# Editing a nanobody against a Flavobacterium plasmid stabilization protein

The target is a plasmid stabilization protein from Flavobacterium sp.

Target sequence: MEIIFMNSYLRALKKIKNADLILDLNKAIENVENAVTFSEILNVKKLSGFSNCYRIKVNNYRIGLVLDNNVITFVQFEHRKDIYKKFP

Starting nanobody, numbered sequentially along the chain: QVQLQESGGGLVQAGGSLRLSCAASGITSDPPVFAWYRQTPGKQRERIAIILPEDFTSYVDSVKGRFTISRDDAKNTMYLQMNSLIPEDTAVYYCNLQQEKGGPAEKFWGRGTQVTVSS

Structure prediction before any mutation:
């Protein structure tokens, strides 16, 4: 899958210091990158009420994604309690 | 304008190693996303490795464990260390840079460097 990273996602990553979380996030990126179709992406769920908005579960955290024209954009990363204050 | 120049390609025997470099100029204040792509004749260009700011990395399965992407932000340079090369790694390797500058993210491409792995 073609992937793009927004600065909002990249800024959120700069704050991470936990080595295990960093490894889990790298696995999530690899899973998306290696997927041939969107249905192959693990731990993904569509957000109710929004067109083309999804999230990936990574431990207690969530990655906010947008799918448009076969391009996946990493928009946001935040704790499960806070992600929907910022995404979509 | 962002410009990318690859170097380090060449001919190498199977089992050998090469190190590719990508020098970038014209980068904005934020560190960009770097990636390596490769392309064989008649096939689509394939992303094989990506590195985000703060050194988050991702690899496709075919190169994982053999290739290592890295970056030196002080030199605006990205690297690809390629070990245990096999003939199937023969391709043109392209440097790619993505950055968001007050608008949609933009992607920039180098001219490519040929890597040829002989059996």
């Amino acid at each position: 899958m073609e992937i793009i990273f927004m600065n909002s996602y990249l800024r959120a990553l700069k704050k991470i210091k936990n080595a295990d979380l960093i490894l889990d996030l790298n696995k999530a990126i690899e899973n998306v990158e290696n997927a041939v179709t969107f249905s192959e992406i693990l731990n993904v769920k569509k957000l109710s009420g929004f067109s083309n908005c999804y999230r990936i579960k990574v431990n207690n955290y969530r990655i906010g994604l947008v799918l448009d024209n076969n391009v996946i954009t990493f928009v946001q990363f935040e704790h499960r309690k806070d992600i929907y204050k910022k995404f979509p | 304008q962002v410009q990318l120049q690859e170097s380090g390609g060449g001919l190498v025997q199977a089992g050998g190693s090469l190190r590719l470099s990508c020098a970038a100029s014209g980068i904005t204040s934020d560190p960009p996303v770097f990636a390596w792509y490769r392309q064989t004749p008649g096939k689509q260009r394939e992303r094989i490795a990506i590195i985000l700011p703060e050194d988050f990395t991702s690899y496709v399965d075919s190169v994982k464990g053999r290739f290592t992407i890295s970056r030196d932000d002080a030199k605006n340079t990205m690297y690809l260390q390629m070990n245990s090369l096999i003939p199937e790694d023969t391709a043109v390797y392209y440097c790619n840079l993505q950055q968001e500058k007050g608008g949609p993210a933009e992607k920039f491409w180098g001219r490519g460097t040929q890597v040829t792995v002989s059996s």

All structures and outcomes here are computed predictions, not laboratory measurements.

## Step 1: p.Pro31Leu

The starting nanobody is the first reference. The edit p.Pro31Leu replaces a CDR1 proline that has no lasting contact with the target. Predicted affinity rises sharply.

Leu31 rests against Asn7, Leu10 and Arg11 on a target helix. Its longer nonpolar side chain probably covers surface that the compact proline ring cannot reach. This design becomes the reference.

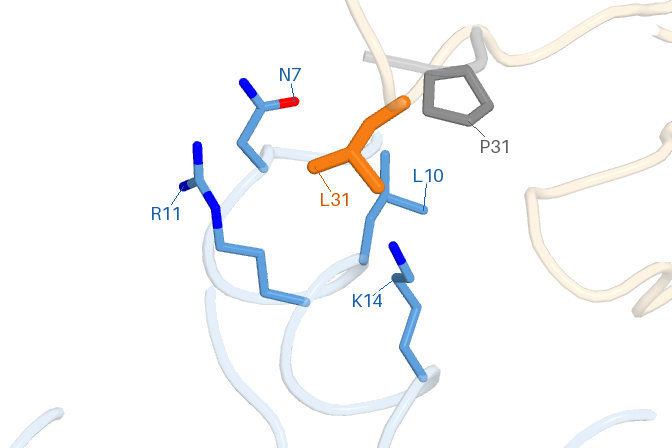
The edit p.Pro31Leu, with the old side chain in gray, the new one in orange, and target Asn7, Leu10, Arg11 and Lys14 in blue. Dashes in these pictures mark polar contacts in a single prediction; the text follows the consensus of the predictions, so the two can differ.

## Step 2: p.Ser58Leu

In CDR2, p.Ser58Leu replaces a small serine lying against target Ile29 and Glu30. The variant is expected to be a weaker binder.

Leu58 keeps both neighbors and adds target Asn26, but binder Val33 loses target Phe5. The larger side chain may shift the binder out of its seat. Ser58 stays.

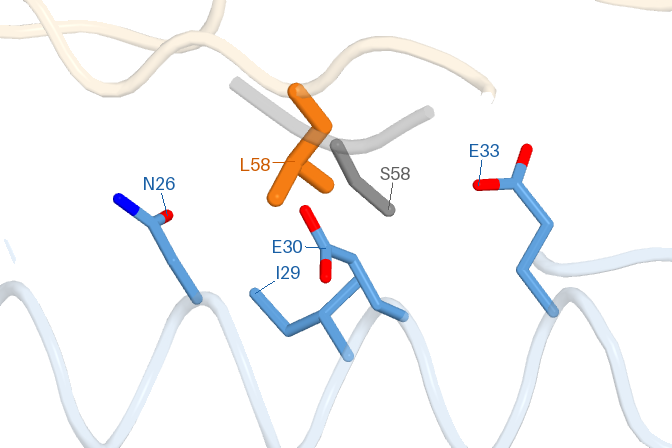
The edit p.Ser58Leu beside target Asn26, Ile29, Glu30 and Glu33.

## Step 3: p.Leu52Pro

Binder Leu52, also in CDR2, contacts the nonpolar target residues Phe5 and Leu10. With p.Leu52Pro, predicted binding is reduced.

Pro52 touches only Phe5, and binder Pro53 also lets go of Leu10. Proline seems too short to span this hydrophobic patch, so Leu52 remains.

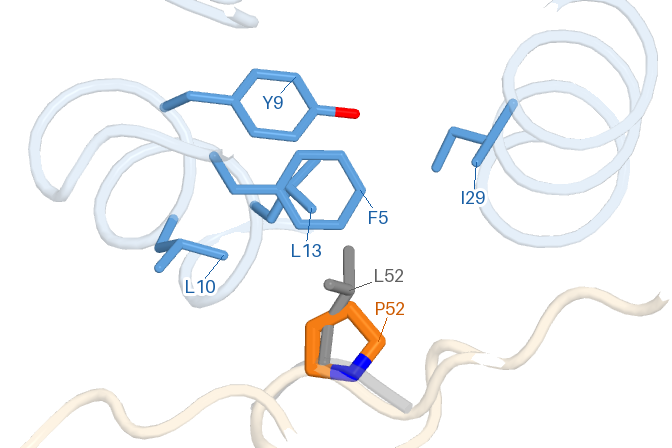
The edit p.Leu52Pro near target Phe5, Tyr9, Leu10, Leu13 and Ile29.

## Step 4: p.Leu52Val and p.Phe56Trp

Here p.Leu52Val shortens the side chain on target Phe5 and Leu10, while p.Phe56Trp enlarges a CDR2 ring that sits among target Leu13, Ile22 and Leu25. Predicted affinity decreases.

Val52 retains only Leu10, which binder Pro53 loses. Trp56 meets Ile16 and Ile22 but leaves Leu13 and Leu25. Either poorer fit could be responsible, and neither edit is kept.

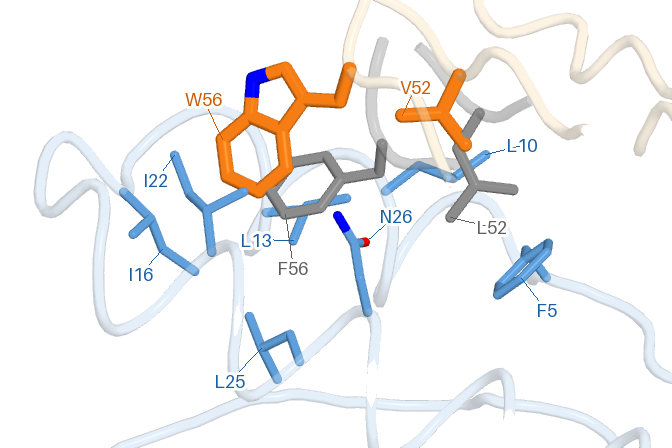
The edits p.Leu52Val and p.Phe56Trp among target Phe5, Leu10, Leu13, Ile16, Ile22 and Leu25.

## Step 5: p.Leu31Phe

The edit p.Leu31Phe puts an aromatic ring where binder Leu31 meets target Asn7, Leu10 and Arg11. Predicted binding is essentially unchanged.

Phe31 touches the same residues. The site apparently accepts either large nonpolar side chain, with no reward for the extra bulk. The reference keeps leucine.

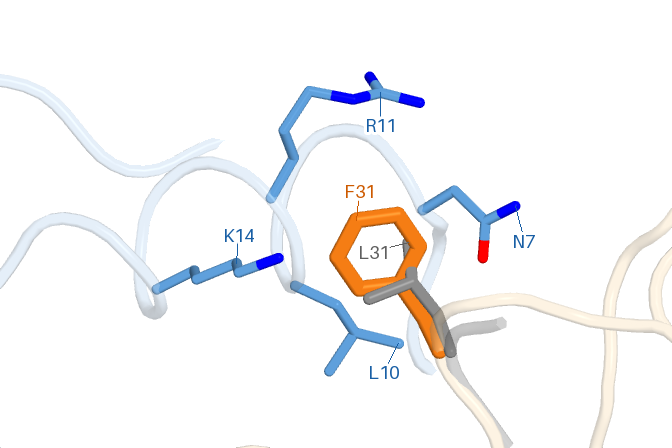
The edit p.Leu31Phe beside target Asn7, Leu10, Arg11 and Lys14.

## Step 6: p.Thr57Phe

Binder Thr57 in CDR2 only grazes target Asn26 and Glu30. With p.Thr57Phe, the nanobody is predicted to bind more tightly.

Phe57 forms a backbone hydrogen bond to Asn26, while binder Pro53 loses target Leu10. The ring itself shows no target contact, and threonine makes the same bond in the starting model, so the contacts explain little. Phenylalanine may help position the backbone. The edit joins the reference.

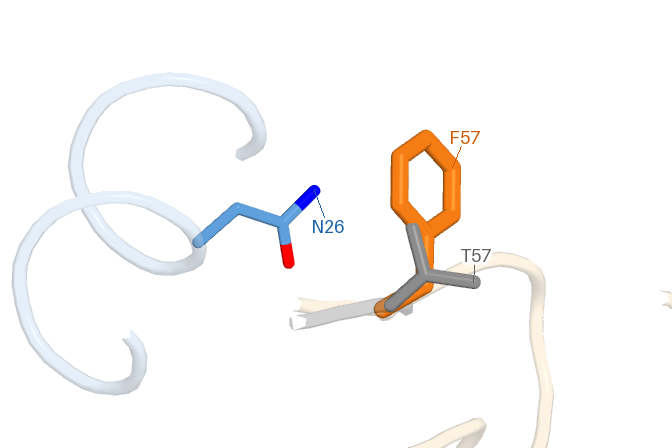
The edit p.Thr57Phe next to target Asn26.

## Step 7: p.Leu31His

In the current reference, binder Leu31 touches target Asn7, Leu10 and Lys14. The edit p.Leu31His substitutes a polar ring, and predicted affinity falls.

His31 keeps these neighbors and also reaches Arg11, so lost contact is not the cause. Since phenylalanine is tolerated, polarity is a likelier problem than ring shape: histidine is harder to strip of water against Leu10. Leu31 is retained.

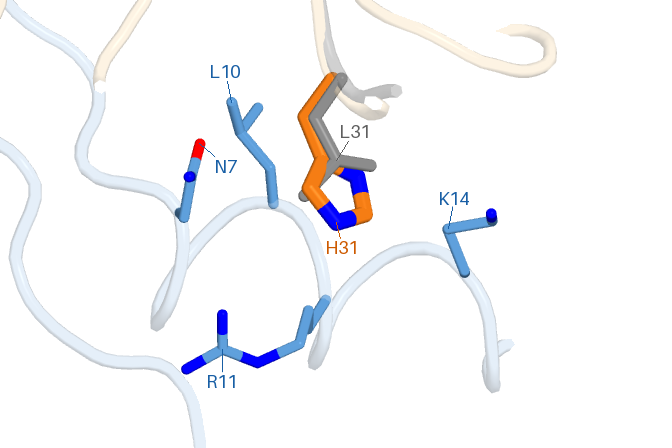
The edit p.Leu31His beside target Asn7, Leu10, Arg11 and Lys14.

## Step 8: p.Asp55Leu and p.Phe56Leu

The edit p.Asp55Leu replaces a CDR2 aspartate that brushes target Asn26, and p.Phe56Leu removes the ring among target Leu13, Ile22 and Leu25. This variant is predicted to bind more weakly.

Leu55 finds no consistent partner, and Leu56 holds Leu13 and Ile22 but misses Leu25. An underfilled pocket is a plausible cause, though this step cannot separate the edits. Both are dropped.

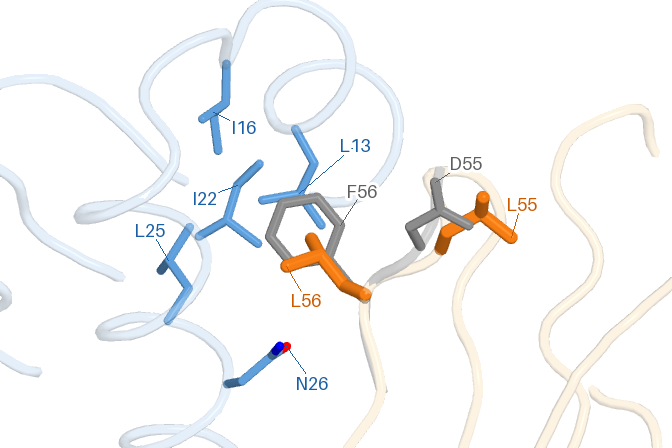
The edits p.Asp55Leu and p.Phe56Leu near target Leu13, Ile16, Ile22, Leu25 and Asn26.

## Step 9: p.Phe56Leu

Now p.Phe56Leu is made alone, again replacing the ring that touches target Leu13, Ile22 and Leu25. Predicted binding is greatly reduced.

Leu56 again misses Leu25. Other contacts go too: binder Leu52 with target Leu10, binder Lys64 with target Glu30, and the backbone bond from binder Phe57 to target Asn26. The ring may therefore anchor the surrounding loop, and Phe56 stays. The milder loss in step 8 suggests that p.Asp55Leu cushions this edit, though Leu55 has no target contact to show how.

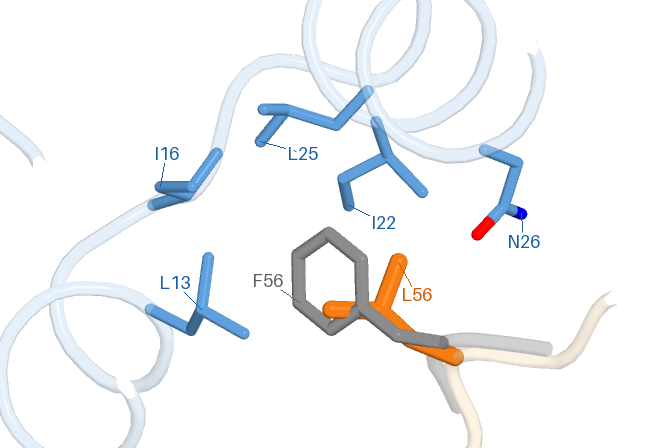
The edit p.Phe56Leu among target Leu13, Ile16, Ile22, Leu25 and Asn26.

## Step 10: p.Leu52Pro and p.Ala105Val

This step pairs p.Leu52Pro, at the contact with target Phe5 and Leu10, with p.Ala105Val in CDR3, where alanine skims target Ile4. Predicted affinity stays about level.

Pro52 again keeps only Phe5. Val105 settles against Ile4, while binder Gln98 trades its Ile4 contact for a hydrogen bond to the backbone of target Ile3. Because p.Leu52Pro alone is unfavorable in step 3, valine may be offsetting its cost, although the reference has changed since then. Neither edit is carried forward.

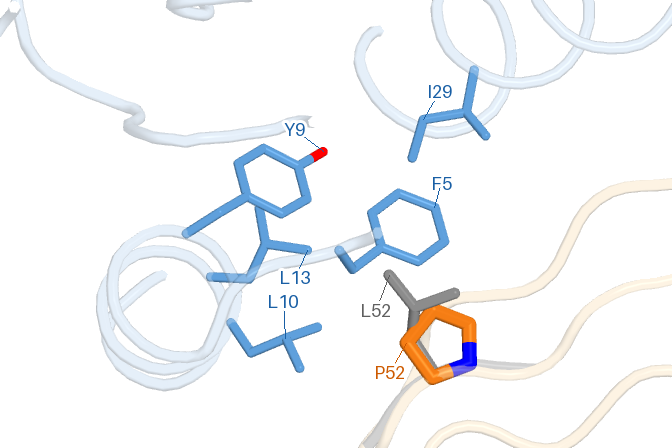
The edit p.Leu52Pro near target Phe5, Tyr9, Leu10, Leu13 and Ile29.

## Step 11: p.Gln98Glu

Binder Gln98 in CDR3 lies against target Ile4 and hydrogen-bonds to the backbone of target Phe5. After p.Gln98Glu, predicted affinity decreases.

Glu98 shows the same interactions, so the contacts do not account for the loss. Possibly a negative charge is costly to bury against this strand. Glutamate also lacks the amide that lets glutamine donate hydrogen bonds. The reference keeps Gln98.

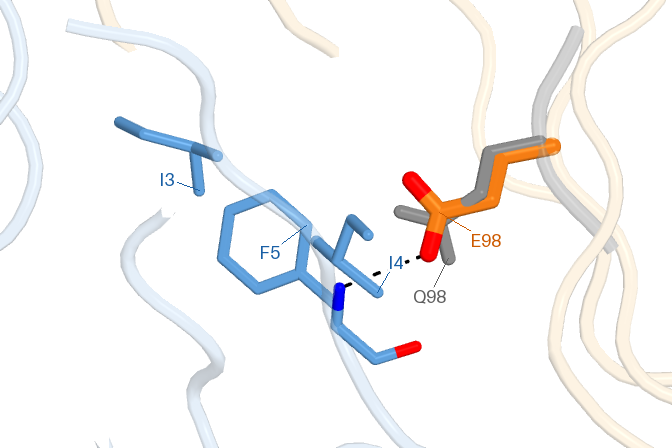
The edit p.Gln98Glu along target Ile3, Ile4 and Phe5.

## Step 12: p.Ser58Asn

In this reference, binder Ser58 touches target Ile29 and Glu30 and hydrogen-bonds to Glu33. With p.Ser58Asn, the design is expected to be a much weaker binder.

Asn58 bonds to the backbone of Asn26 and keeps Glu30, but leaves Ile29 and Glu33. Binder Ile50 and Val60 also lose Glu33, and binder Asp61 loses its backbone bond to target Asn34. Polar asparagine and nonpolar leucine are both unfavorable here, which points to limited room against the helix. The edit is discarded.

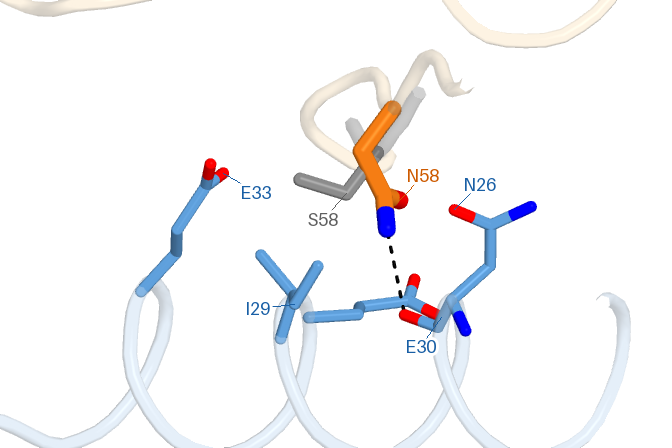
The edit p.Ser58Asn beside target Asn26, Ile29, Glu30 and Glu33.

## Step 13: p.Phe56Tyr

The edit p.Phe56Tyr adds a hydroxyl to the binder ring nestled among target Leu13, Ile22 and Leu25. Predicted binding shows no clear change.

Tyr56 preserves those contacts, touches Asn26 and hydrogen-bonds to the backbone of Leu13. The new bond may only repay the cost of taking the hydroxyl out of water, leaving the shared ring as the important feature. Phe56 remains in the reference.

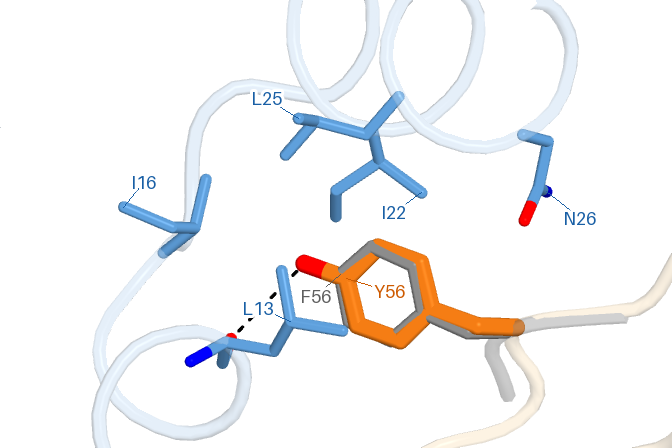
The edit p.Phe56Tyr among target Leu13, Ile16, Ile22, Leu25 and Asn26.

## Step 14: p.Leu52Phe

With p.Leu52Phe, a bulkier side chain replaces the binder leucine on target Phe5 and Leu10. Predicted affinity falls steeply.

Phe52 keeps both partners and reaches target Ile29, and binder Phe56 gains target Ile16. However, binder Val33 loses Phe5 and binder Ile50 loses target Glu33. The ring probably crowds a site that leucine already fills, pushing neighbors off the target. Leu52 stays.

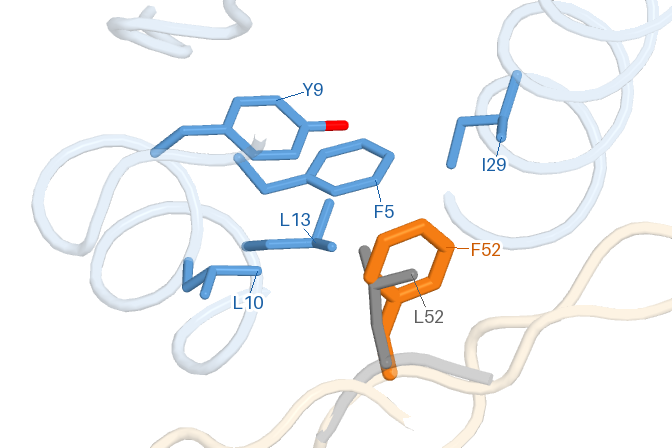
The edit p.Leu52Phe near target Phe5, Tyr9, Leu10, Leu13 and Ile29.

## Step 15: p.Phe56Asn

The edit p.Phe56Asn places a small polar side chain where the binder ring contacts target Leu13, Ile22 and Leu25. The nanobody is predicted to bind more weakly.

Asn56 touches only Leu13, presumably leaving much of the pocket empty. Yet the loss is milder than with leucine alone, so hydrophobicity cannot be the whole story; the leucine variant also sheds contacts elsewhere. The reference retains Phe56.

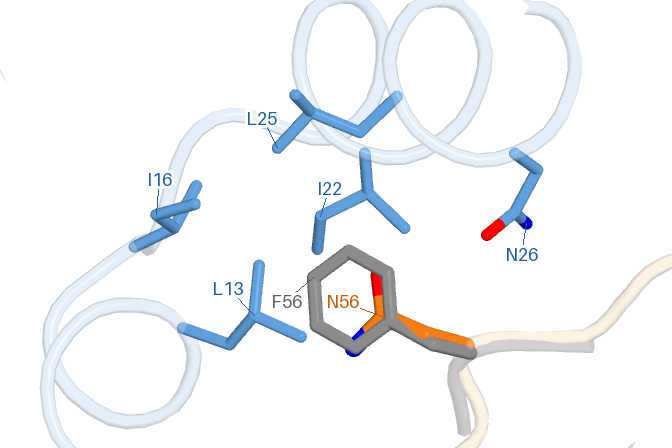
The edit p.Phe56Asn among target Leu13, Ile16, Ile22, Leu25 and Asn26.

## Step 16: p.Ser58Gly and p.Ala105Val

Here p.Ser58Gly removes the side chain that touches target Ile29 and Glu30 and bonds to Glu33, while p.Ala105Val enlarges the alanine at the edge of target Ile4. Predicted binding is improved.

Gly58 only skims the helix. Val105 contacts Ile4, and binder Gln98 again exchanges Ile4 for a bond to the backbone of target Ile3. Glycine may relieve crowding, and valine may add useful nonpolar contact, as step 10 hints. Neither is tested alone, so the credit cannot be divided. Both enter the reference.

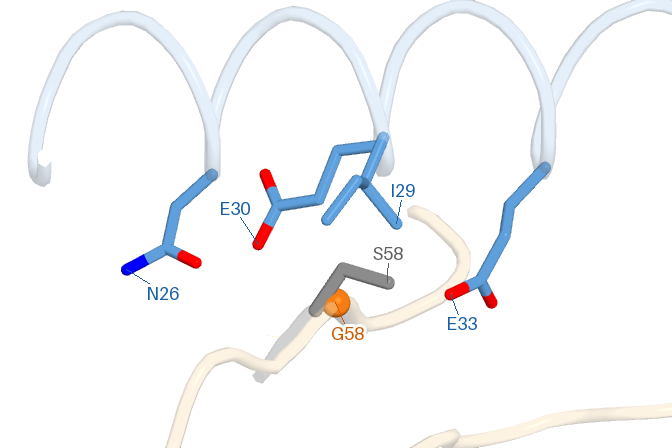
The edit p.Ser58Gly beside target Asn26, Ile29, Glu30 and Glu33.

## Step 17: p.Ser29Glu

Binder Ser29 in CDR1 makes only glancing contact with target Asn7. After p.Ser29Glu, predicted affinity is about the same.

Glu29 has no persistent target partner, which suggests a peripheral position. Binder Glu100 loses a backbone bond to Asn7, and binder Lys107 loses its bond to the backbone of target Ile3, without evident cost. The edit is not kept.

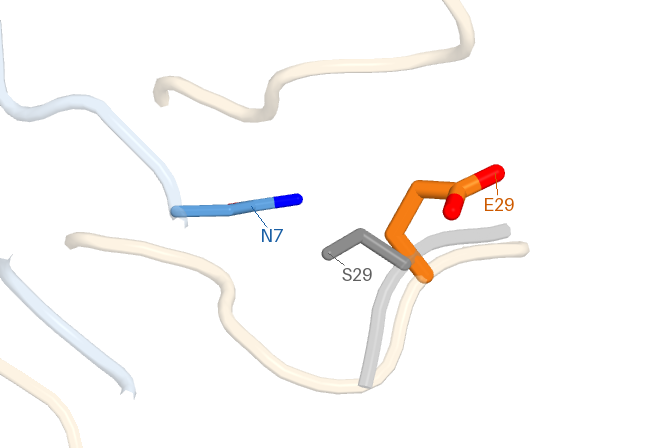
The edit p.Ser29Glu near target Asn7.

## The final design

The best design is the reference from step 16, carrying p.Pro31Leu, p.Thr57Phe, p.Ser58Gly and p.Ala105Val. It is expected to be a much stronger binder than the starting nanobody, and its interface is modelled with confidence.

Final sequence: QVQLQESGGGLVQAGGSLRLSCAASGITSDLPVFAWYRQTPGKQRERIAIILPEDFFGYVDSVKGRFTISRDDAKNTMYLQMNSLIPEDTAVYYCNLQQEKGGPVEKFWGRGTQVTVSS

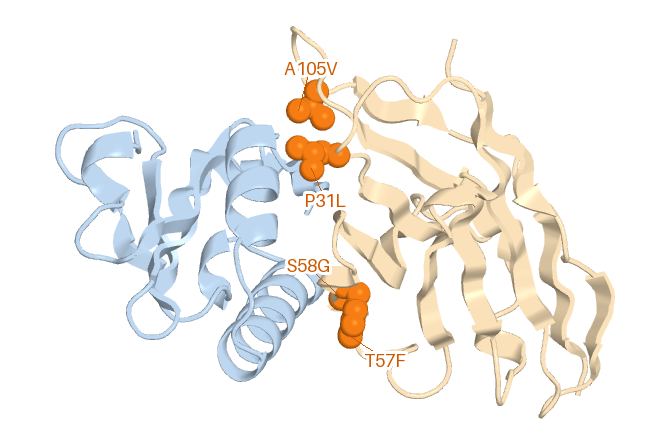
The final complex, with the target in pale blue, the binder in pale orange, and side chains that differ from the start as orange spheres.

## What this target wants from a binder

The predictions favor nonpolar side chains of well-matched size. Binder position 31 does best with leucine or phenylalanine against the helix bearing target Leu10. Position 52 favors leucine, which joins binder Val33 and Ile50 around target Phe5. Position 56 favors phenylalanine or tyrosine in the pocket of target Leu13, Ile22 and Leu25. Phenylalanine is preferred to threonine at 57, and a very small residue suits 58, with the best result coming from glycine paired with valine at 105, against target Ile4.

Polar contacts frame these patches. Neutral binder Gln98 bonds to the target strand's backbone. In the final model, binder Arg47 forms salt bridges with target Glu2 and Glu33, binder Lys107 with Glu2, and binder Lys64 with Glu30, although no edit tests these pairs.

The predictions argue against proline or histidine at binder position 31, proline or phenylalanine at 52, leucine or asparagine at 56 and 58, and glutamate at 98. An added contact is no guarantee of higher predicted affinity, especially when neighboring residues lose their own hold on the target.